User: What surface does this nanobody cover on its target, the transposase TnpC homeodomain domain-containing protein from Reyranella soli?

Target: MPSDLSAQRVELDCRRAELHCRSKALKAPRRDATEAQERAFVAELDRLEVASDELEQEISDLKTRAGQPLA

Starting nanobody: QVQLQESGGGLVQPGGSLRLSCSASGSKFTFKYAGWYRQALGKQRELVANIRPKDITDYIDSVKGRFTISRDNAKNMVYLQMNSLKPEDTAVYFCNAVLRSASSPRNARLYWGQGTQVTVSS

Predicted structure:
């Protein structure tokens, strides 16, 4: 439904903004940080990247549905 | 063995410009994260700028509009373009980065460089 697609677009845009904020809030550890702190930073960076990639795929899929006629 | 090496530091007059470079030696890598930090004499190291996946950047207020961080994964380079330099920008500048290799993607690690001196003096 076209109205459903608009609502989905708004939801995805909100999630994008939330991921952006989480990414900017993530601080790299100091040089004297423990190995565990460094590993935690790398792991969170990976999780944010994966989440961002998945979200961009959902947005791409939504655009495809909005642009294609139903079979 | 992966190493980060900074270059491009030096002595410059106020209002001048410098471009710092941070290179990764070794296998081909993707910079998943890179940051530039600075430490002035007698002060704590502070973040200056960073770049994250999807080219999300952040800067401290005192350098916004004057400094630009960028990366070129094809060349294994991260840059900090510093314009309109002021004496208070004088510091040792360090880069750090999370590097990911296609051959060992689960071994992404955080690395630090050794630093390059930037001196802004009239």
């Amino acid at each position: 439904m076209p109205s459903d697609l608009s609502a989905q677009r708004v939801e995805l845009d909100c999630r994008r903004a939330e991921l952006h904020c989480r990414s900017k809030a993530l601080k790299a550890p100091r040089r004297d940080a423990t190995e565990a702190q460094e590993r935690a930073f790398v792991a969170e960076l990976d999780r944010l990247e994966v989440a961002s990639d998945e979200l961009e795929q959902e947005i791409s899929d939504l655009k495809t549905r909005a642009g294609q006629p139903l079979a | 063995q992966v190493q980060l090496q900074e270059s491009g530091g030096g002595l410059v007059q106020p209002g001048g410009s410098l471009r710092l470079s941070c290179s990764a030696s070794g296998s081909k890598f993707t910079f998943k994260y890179a940051g530039w930090y600075r430490q002035a004499l007698g002060k704590q190291r502070e973040l200056v700028a960073n770049i994250r996946p999807k080219d999300i950047t952040d800067y401290i207020d005192s350098v916004k509009g004057r400094f630009t961080i960028s990366r070129d994964n094809a060349k294994n380079m991260v840059y900090l373009q510093m314009n309109s330099l002021k004496p208070e920008d004088t510091a040792v500048y360090f880069c750090n980065a999370v590097l990911r290799s296609a051959s060992s993607p689960r071994n992404a690690r955080l690395y630090w460089g050794q630093g390059t001196q930037v001196t802004v003096s009239s």

Expert: It covers helical surfaces and an adjoining loop, where the target's hydrophobic Phe41, Val42 and Leu45 lie among charged residues such as Lys24, Glu49 and Asp53. The structures are computed, so every effect on binding is a prediction, not a measurement. Numbering runs sequentially along each chain, without an antibody scheme.

User: What do Pro53→Phe in CDR2 and Asn96→Gln in CDR3 do?

Expert: Predicted affinity rises. Proline rests only against target Glu49, whereas phenylalanine also reaches Ser23, Leu45, Leu48 and Ser52, plausibly burying more hydrophobic surface. Binder Gln96 adds a hydrogen bond to the target's Pro29 backbone, so either replacement could be responsible. This candidate becomes the incumbent, the design that further replacements build on.

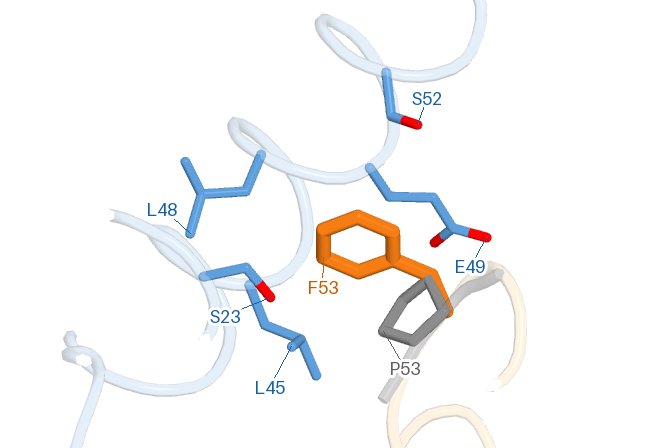
Pro53→Phe beside target Leu45, Leu48 and Glu49, with the old side chain gray, the new orange and target residues blue. Each close-up shows one of several predicted models, with close polar atoms joined by dashes; a bond that most other predictions lack is treated as absent in the text.

User: How about Tyr33→Gly in CDR1 with Leu110→Arg in CDR3?

Expert: Predicted affinity falls sharply. In the incumbent, the tyrosine lies against target Ala28, Phe41 and Leu45, and the leucine against Pro29 and Glu38. The candidate cannot be placed reliably, so lost hydrophobic packing is only a guess.

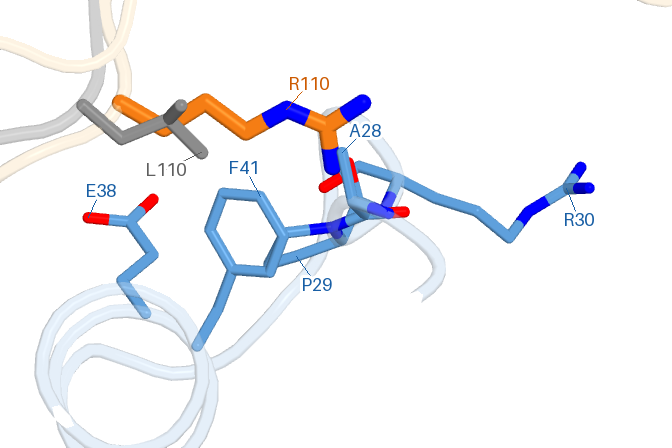
Leu110→Arg, laid onto the earlier design's pose, near target Pro29 and Glu38.

User: And Phe53→Ser with Leu110→Val?

Expert: This pair lowers predicted affinity. Of the ring's target partners, serine keeps only Glu49, while valine still meets Pro29 and Glu38. The missing ring seems the likelier cause.

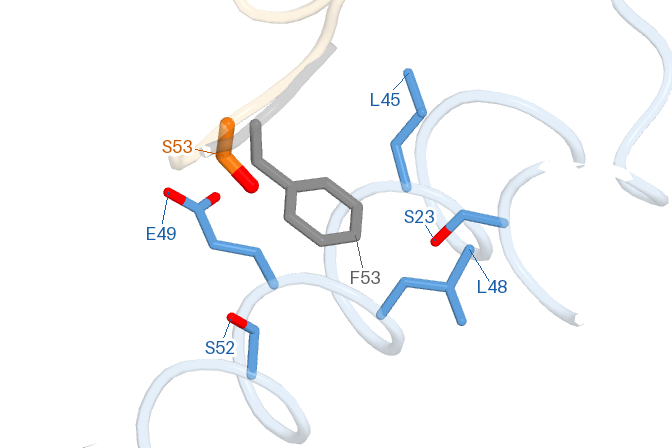
Phe53→Ser beside target Leu45, Leu48 and Glu49.

User: What about Tyr33→Met with Arg52→His in CDR2?

Expert: Predicted affinity falls. Methionine retains target Phe41 and Leu45 but loses Ala28. Histidine preserves arginine's hydrogen bond to the target's Ser23 backbone, yet no longer lies against Ser23 and Lys24. Both may fill their sites less completely.

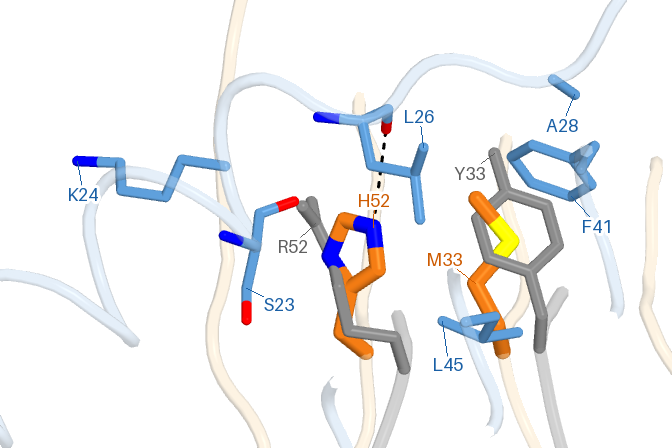
Arg52→His and Tyr33→Met with target Ser23, Lys24, Ala28 and Phe41.

User: Arg52→Val with Leu110→Gly?

Expert: The candidate falls below the incumbent in predicted affinity. Valine loses the backbone hydrogen bond and only grazes target Ser23 and Leu26. Glycine, having no side chain, gives up target Pro29 and scarcely reaches Glu38. Either could leave a gap.

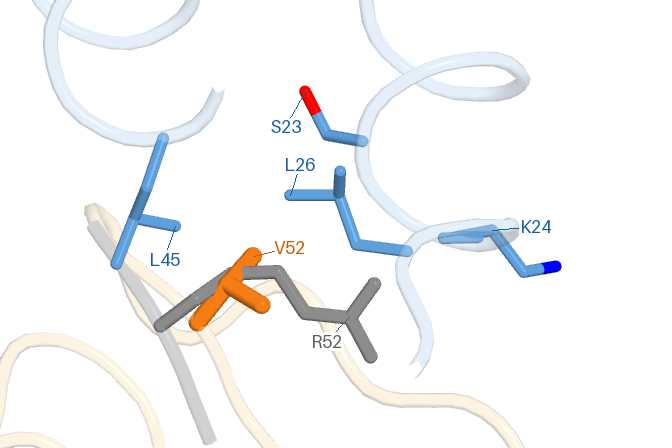
Arg52→Val near target Ser23, Lys24 and Leu26.

User: What follows from Phe53→Lys and Ile56→Val, both in CDR2?

Expert: A large fall in predicted affinity. Lysine puts a charge where the ring meets target Leu45 and Leu48, and valine shortens a side chain resting on target His20 and Lys24. Burying that charge could be costly, but no dependable structure shows the new contacts.

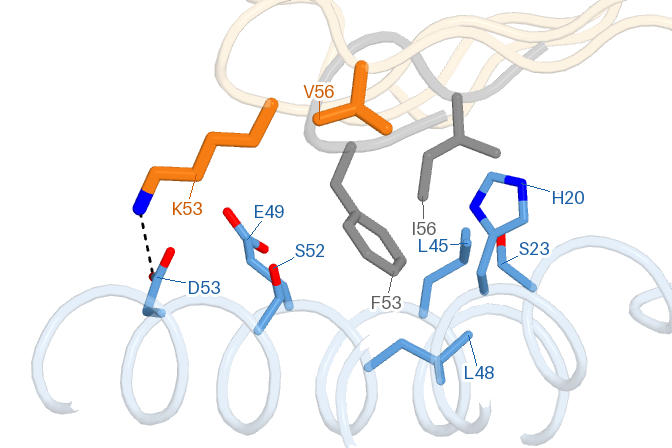
Phe53→Lys and Ile56→Val with target His20, Leu45 and Leu48.

User: How does Ile56→Ser with Leu110→Ile fare?

Expert: Predicted affinity holds about level, and the incumbent stays. Serine loses target Lys24 and hardly meets His20, while binder Ile110 adds target Phe41 and Val42 to leucine's contacts. A loss and a gain may cancel, or both may matter little.

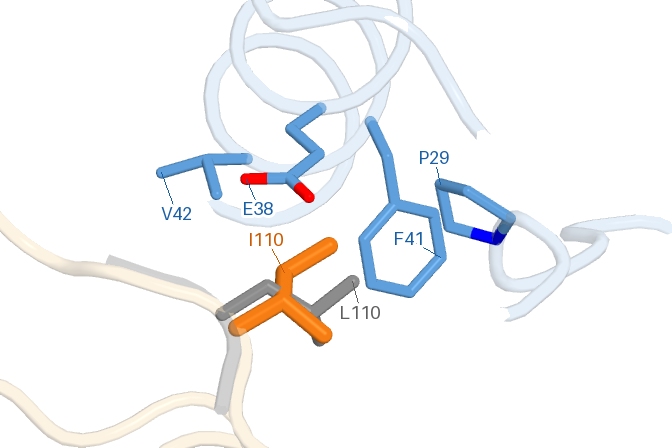
Leu110→Ile among target Pro29, Glu38, Phe41 and Val42.

User: And Arg109→Asp with Leu110→Phe, both in CDR3?

Expert: Here predicted affinity falls. Neither residue at binder position 109 engages the target steadily, and phenylalanine gains target Phe41 and Val42. Binder Phe53 slips off target Ser23, but the contacts offer no clear explanation.

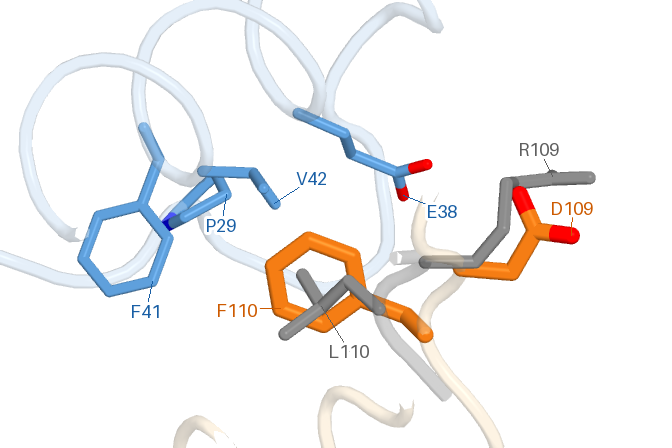
Leu110→Phe and Arg109→Asp with target Pro29, Phe41 and Val42.

User: What happens with Tyr33→Ser and, in CDR3, Val98→Ile?

Expert: Predicted affinity drops steeply. Serine loses target Ala28 and Phe41 and only brushes Leu45. Isoleucine keeps valine's contacts with target Phe41 and Val42, but not Leu45. Together they probably leave the hydrophobic patch poorly covered.

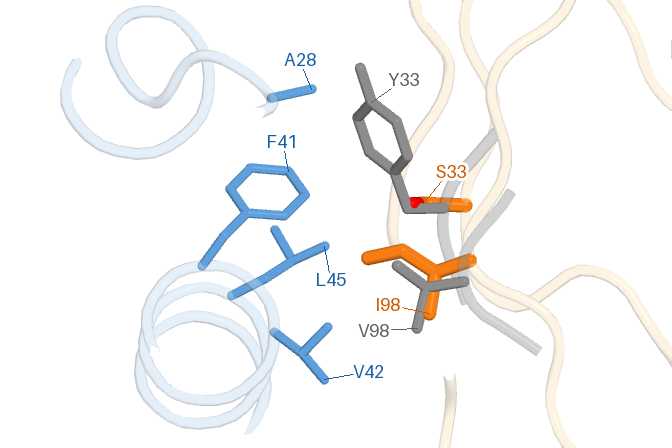
Val98→Ile and Tyr33→Ser with target Ala28, Phe41, Val42 and Leu45.

User: What about Arg52→Leu with Lys54→Arg in CDR2?

Expert: These raise predicted affinity, and both enter the incumbent. Leucine gives up the backbone hydrogen bond and target Lys24, but keeps Ser23 and reaches hydrophobic Leu45. Binder Arg54 preserves lysine's salt bridge to target Asp53, adding a hydrogen bond to Ser52 and contact with Glu56. Its broad charged tip may suit this acidic stretch, though the two contributions cannot be separated.

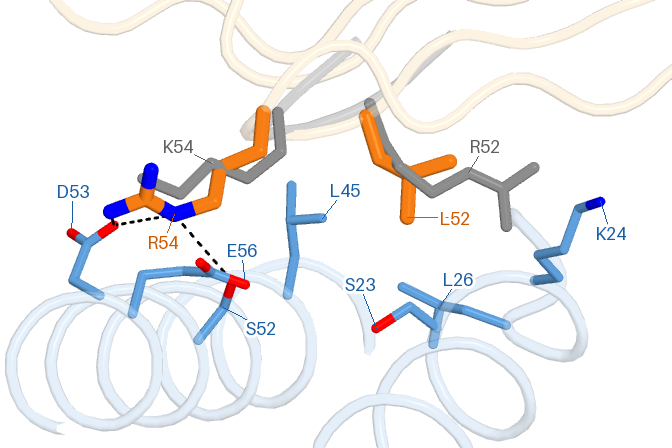
Arg52→Leu and Lys54→Arg with target Ser23, Leu45, Ser52, Asp53 and Glu56.

User: Gln96→Asn with Ala108→Met in CDR3?

Expert: Predicted affinity rises, making this the incumbent. Alanine scarcely reaches target Val42, whereas the longer, flexible methionine lies against Val42 and Asp46. Restoring asparagine removes the hydrogen bond to target Pro29. Elsewhere, target Lys27 gains contact with binder Leu47 and a salt bridge with binder Asp58. These gains plausibly outweigh the lost bond.

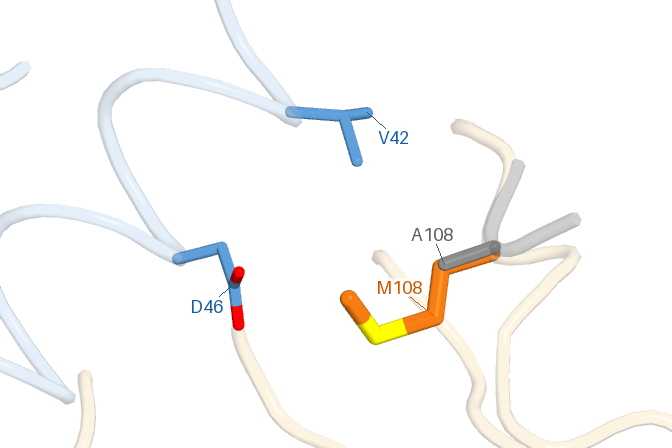
Ala108→Met beside target Val42 and Asp46.

User: How do Ile56→Glu and, in CDR3, Arg100→Lys compare?

Expert: They bring a large fall in predicted affinity. Glutamate loses isoleucine's fit against target His20 and Lys24, only skimming His20 and Ser23. Lysine loses arginine's marginal contact with target Asp46, and binder Leu52 leaves target Leu26 and Leu45. Since the candidate with serine at 56 holds level, the added charge may matter more than the missing isoleucine.

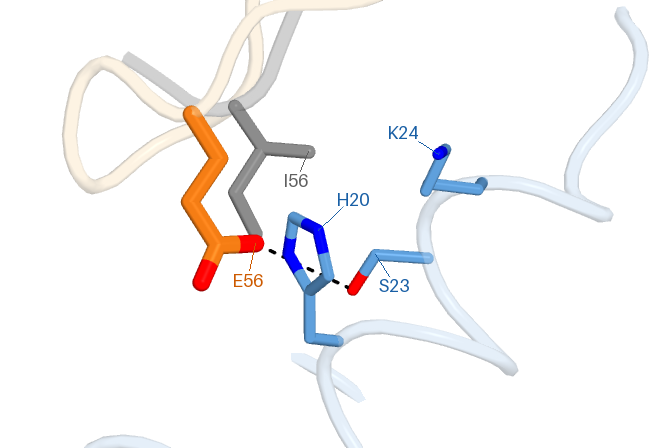
Ile56→Glu near target His20, Ser23 and Lys24.

User: And Phe53→Arg with Leu110→Arg?

Expert: Predicted affinity falls a long way. Binder Arg53 hydrogen-bonds to target Ser23 and Ser52 but abandons Leu45 and Leu48. Binder Arg110 forms a salt bridge with target Glu38 but loses Pro29 and Phe41, both touched by the incumbent's leucine. The polar bonds apparently cannot repay the lost hydrophobic contact.

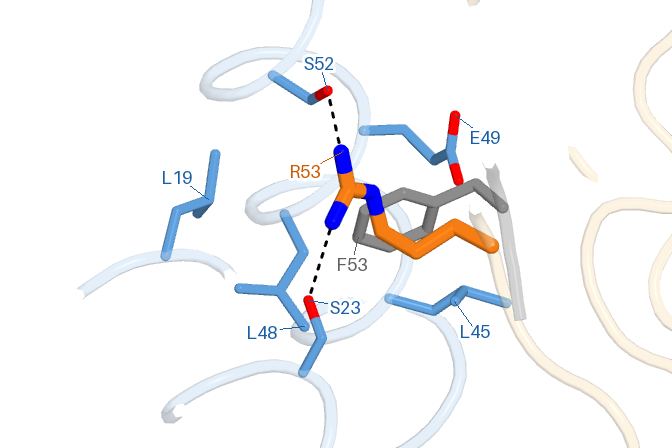
Phe53→Arg among target Ser23, Leu45, Leu48 and Ser52.

User: What about Phe53→Tyr with Leu110→Ala?

Expert: There is a steep fall in predicted affinity. Tyrosine keeps most of the ring's contacts and hydrogen-bonds to target Ser23, but loses Leu45. Alanine retains only target Glu38. The hydroxyl may shift the ring, although the shorter side chain at 110 could equally be responsible.

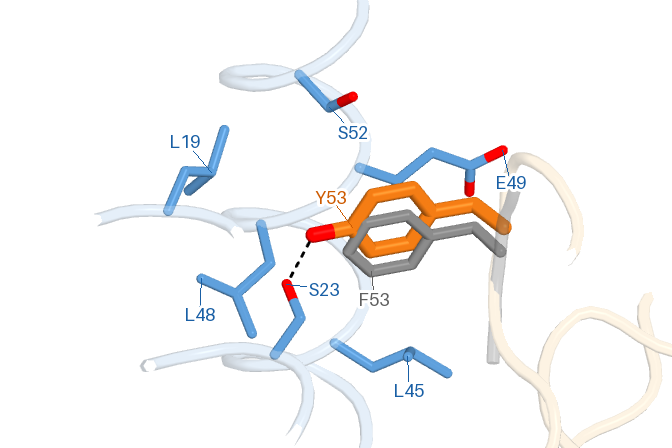
Phe53→Tyr beside target Ser23, Leu45 and Leu48.

User: Leu52→Phe with Asp58→Pro in CDR2?

Expert: Predicted affinity ends up far below the incumbent's. Phenylalanine meets the same target residues as leucine: Ser23, Leu26 and Leu45. Proline stays against target Lys24 but cannot form the salt bridge to Lys27. That loss, backbone strain or crowding by the ring could each contribute.

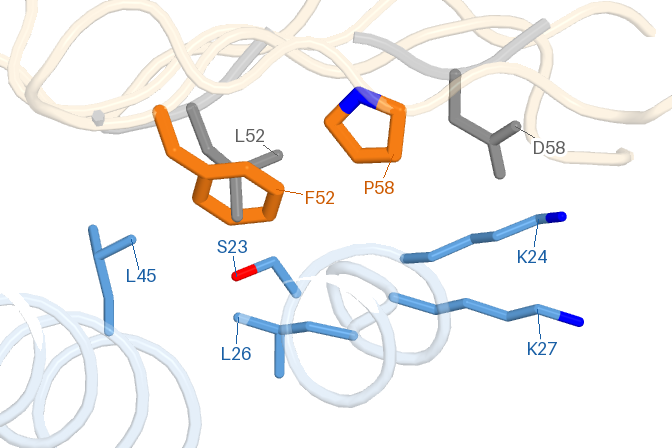
Leu52→Phe and Asp58→Pro with target Lys24, Leu26, Lys27 and Leu45.

User: What do Phe53→Asn and Arg54→Asn do?

Expert: They lower predicted affinity sharply. Binder Asn53 trades the ring's broad packing for a hydrogen bond to target Glu49. Binder Asn54 loses the salt bridge to target Asp53 and only grazes Ser23 and Ser52. Short, neutral amides seem ill suited to either role.

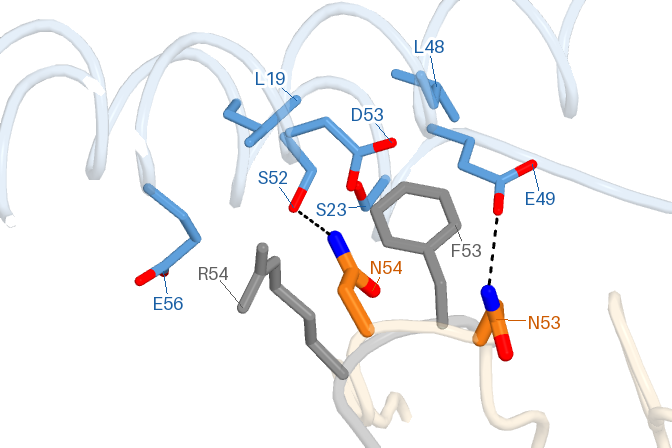
Phe53→Asn and Arg54→Asn with target Glu49, Ser52 and Asp53.

User: Which design comes out best?

Expert: The incumbent carrying Arg52→Leu, Pro53→Phe, Lys54→Arg and Ala108→Met, with position 96 back to asparagine. Its predicted affinity is far above the starting design's, and its interface is modelled with confidence.

Final nanobody: QVQLQESGGGLVQPGGSLRLSCSASGSKFTFKYAGWYRQALGKQRELVANILFRDITDYIDSVKGRFTISRDNAKNMVYLQMNSLKPEDTAVYFCNAVLRSASSPRNMRLYWGQGTQVTVSS

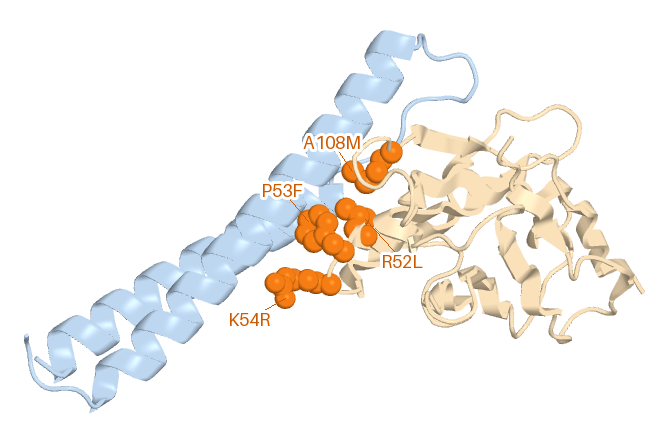
The final complex, with the target pale blue, the binder pale orange and side chains that differ from the start as orange spheres.

User: What does this target want from a binder?

Expert: The predictions favor hydrophobic cover over the target's Phe41, Val42, Leu45 and Leu48, though paired replacements leave individual roles inferred. On the binder, that means aromatic rings at Tyr33 and Phe53, supported by nonpolar Leu52, Val98, Met108 and leucine or perhaps isoleucine at 110.

Around that patch they favor complementary charges: binder Lys32, Arg54 and Asp58 pair with target Glu49, Asp53 and Lys27, respectively.

They argue against shrinking binder positions 33 or 110, putting polar or charged side chains at 53, and introducing glutamate at 56, proline at 58 or arginine at 110. Above all, they disfavor giving up the central hydrophobic packing for extra hydrogen bonds or salt bridges.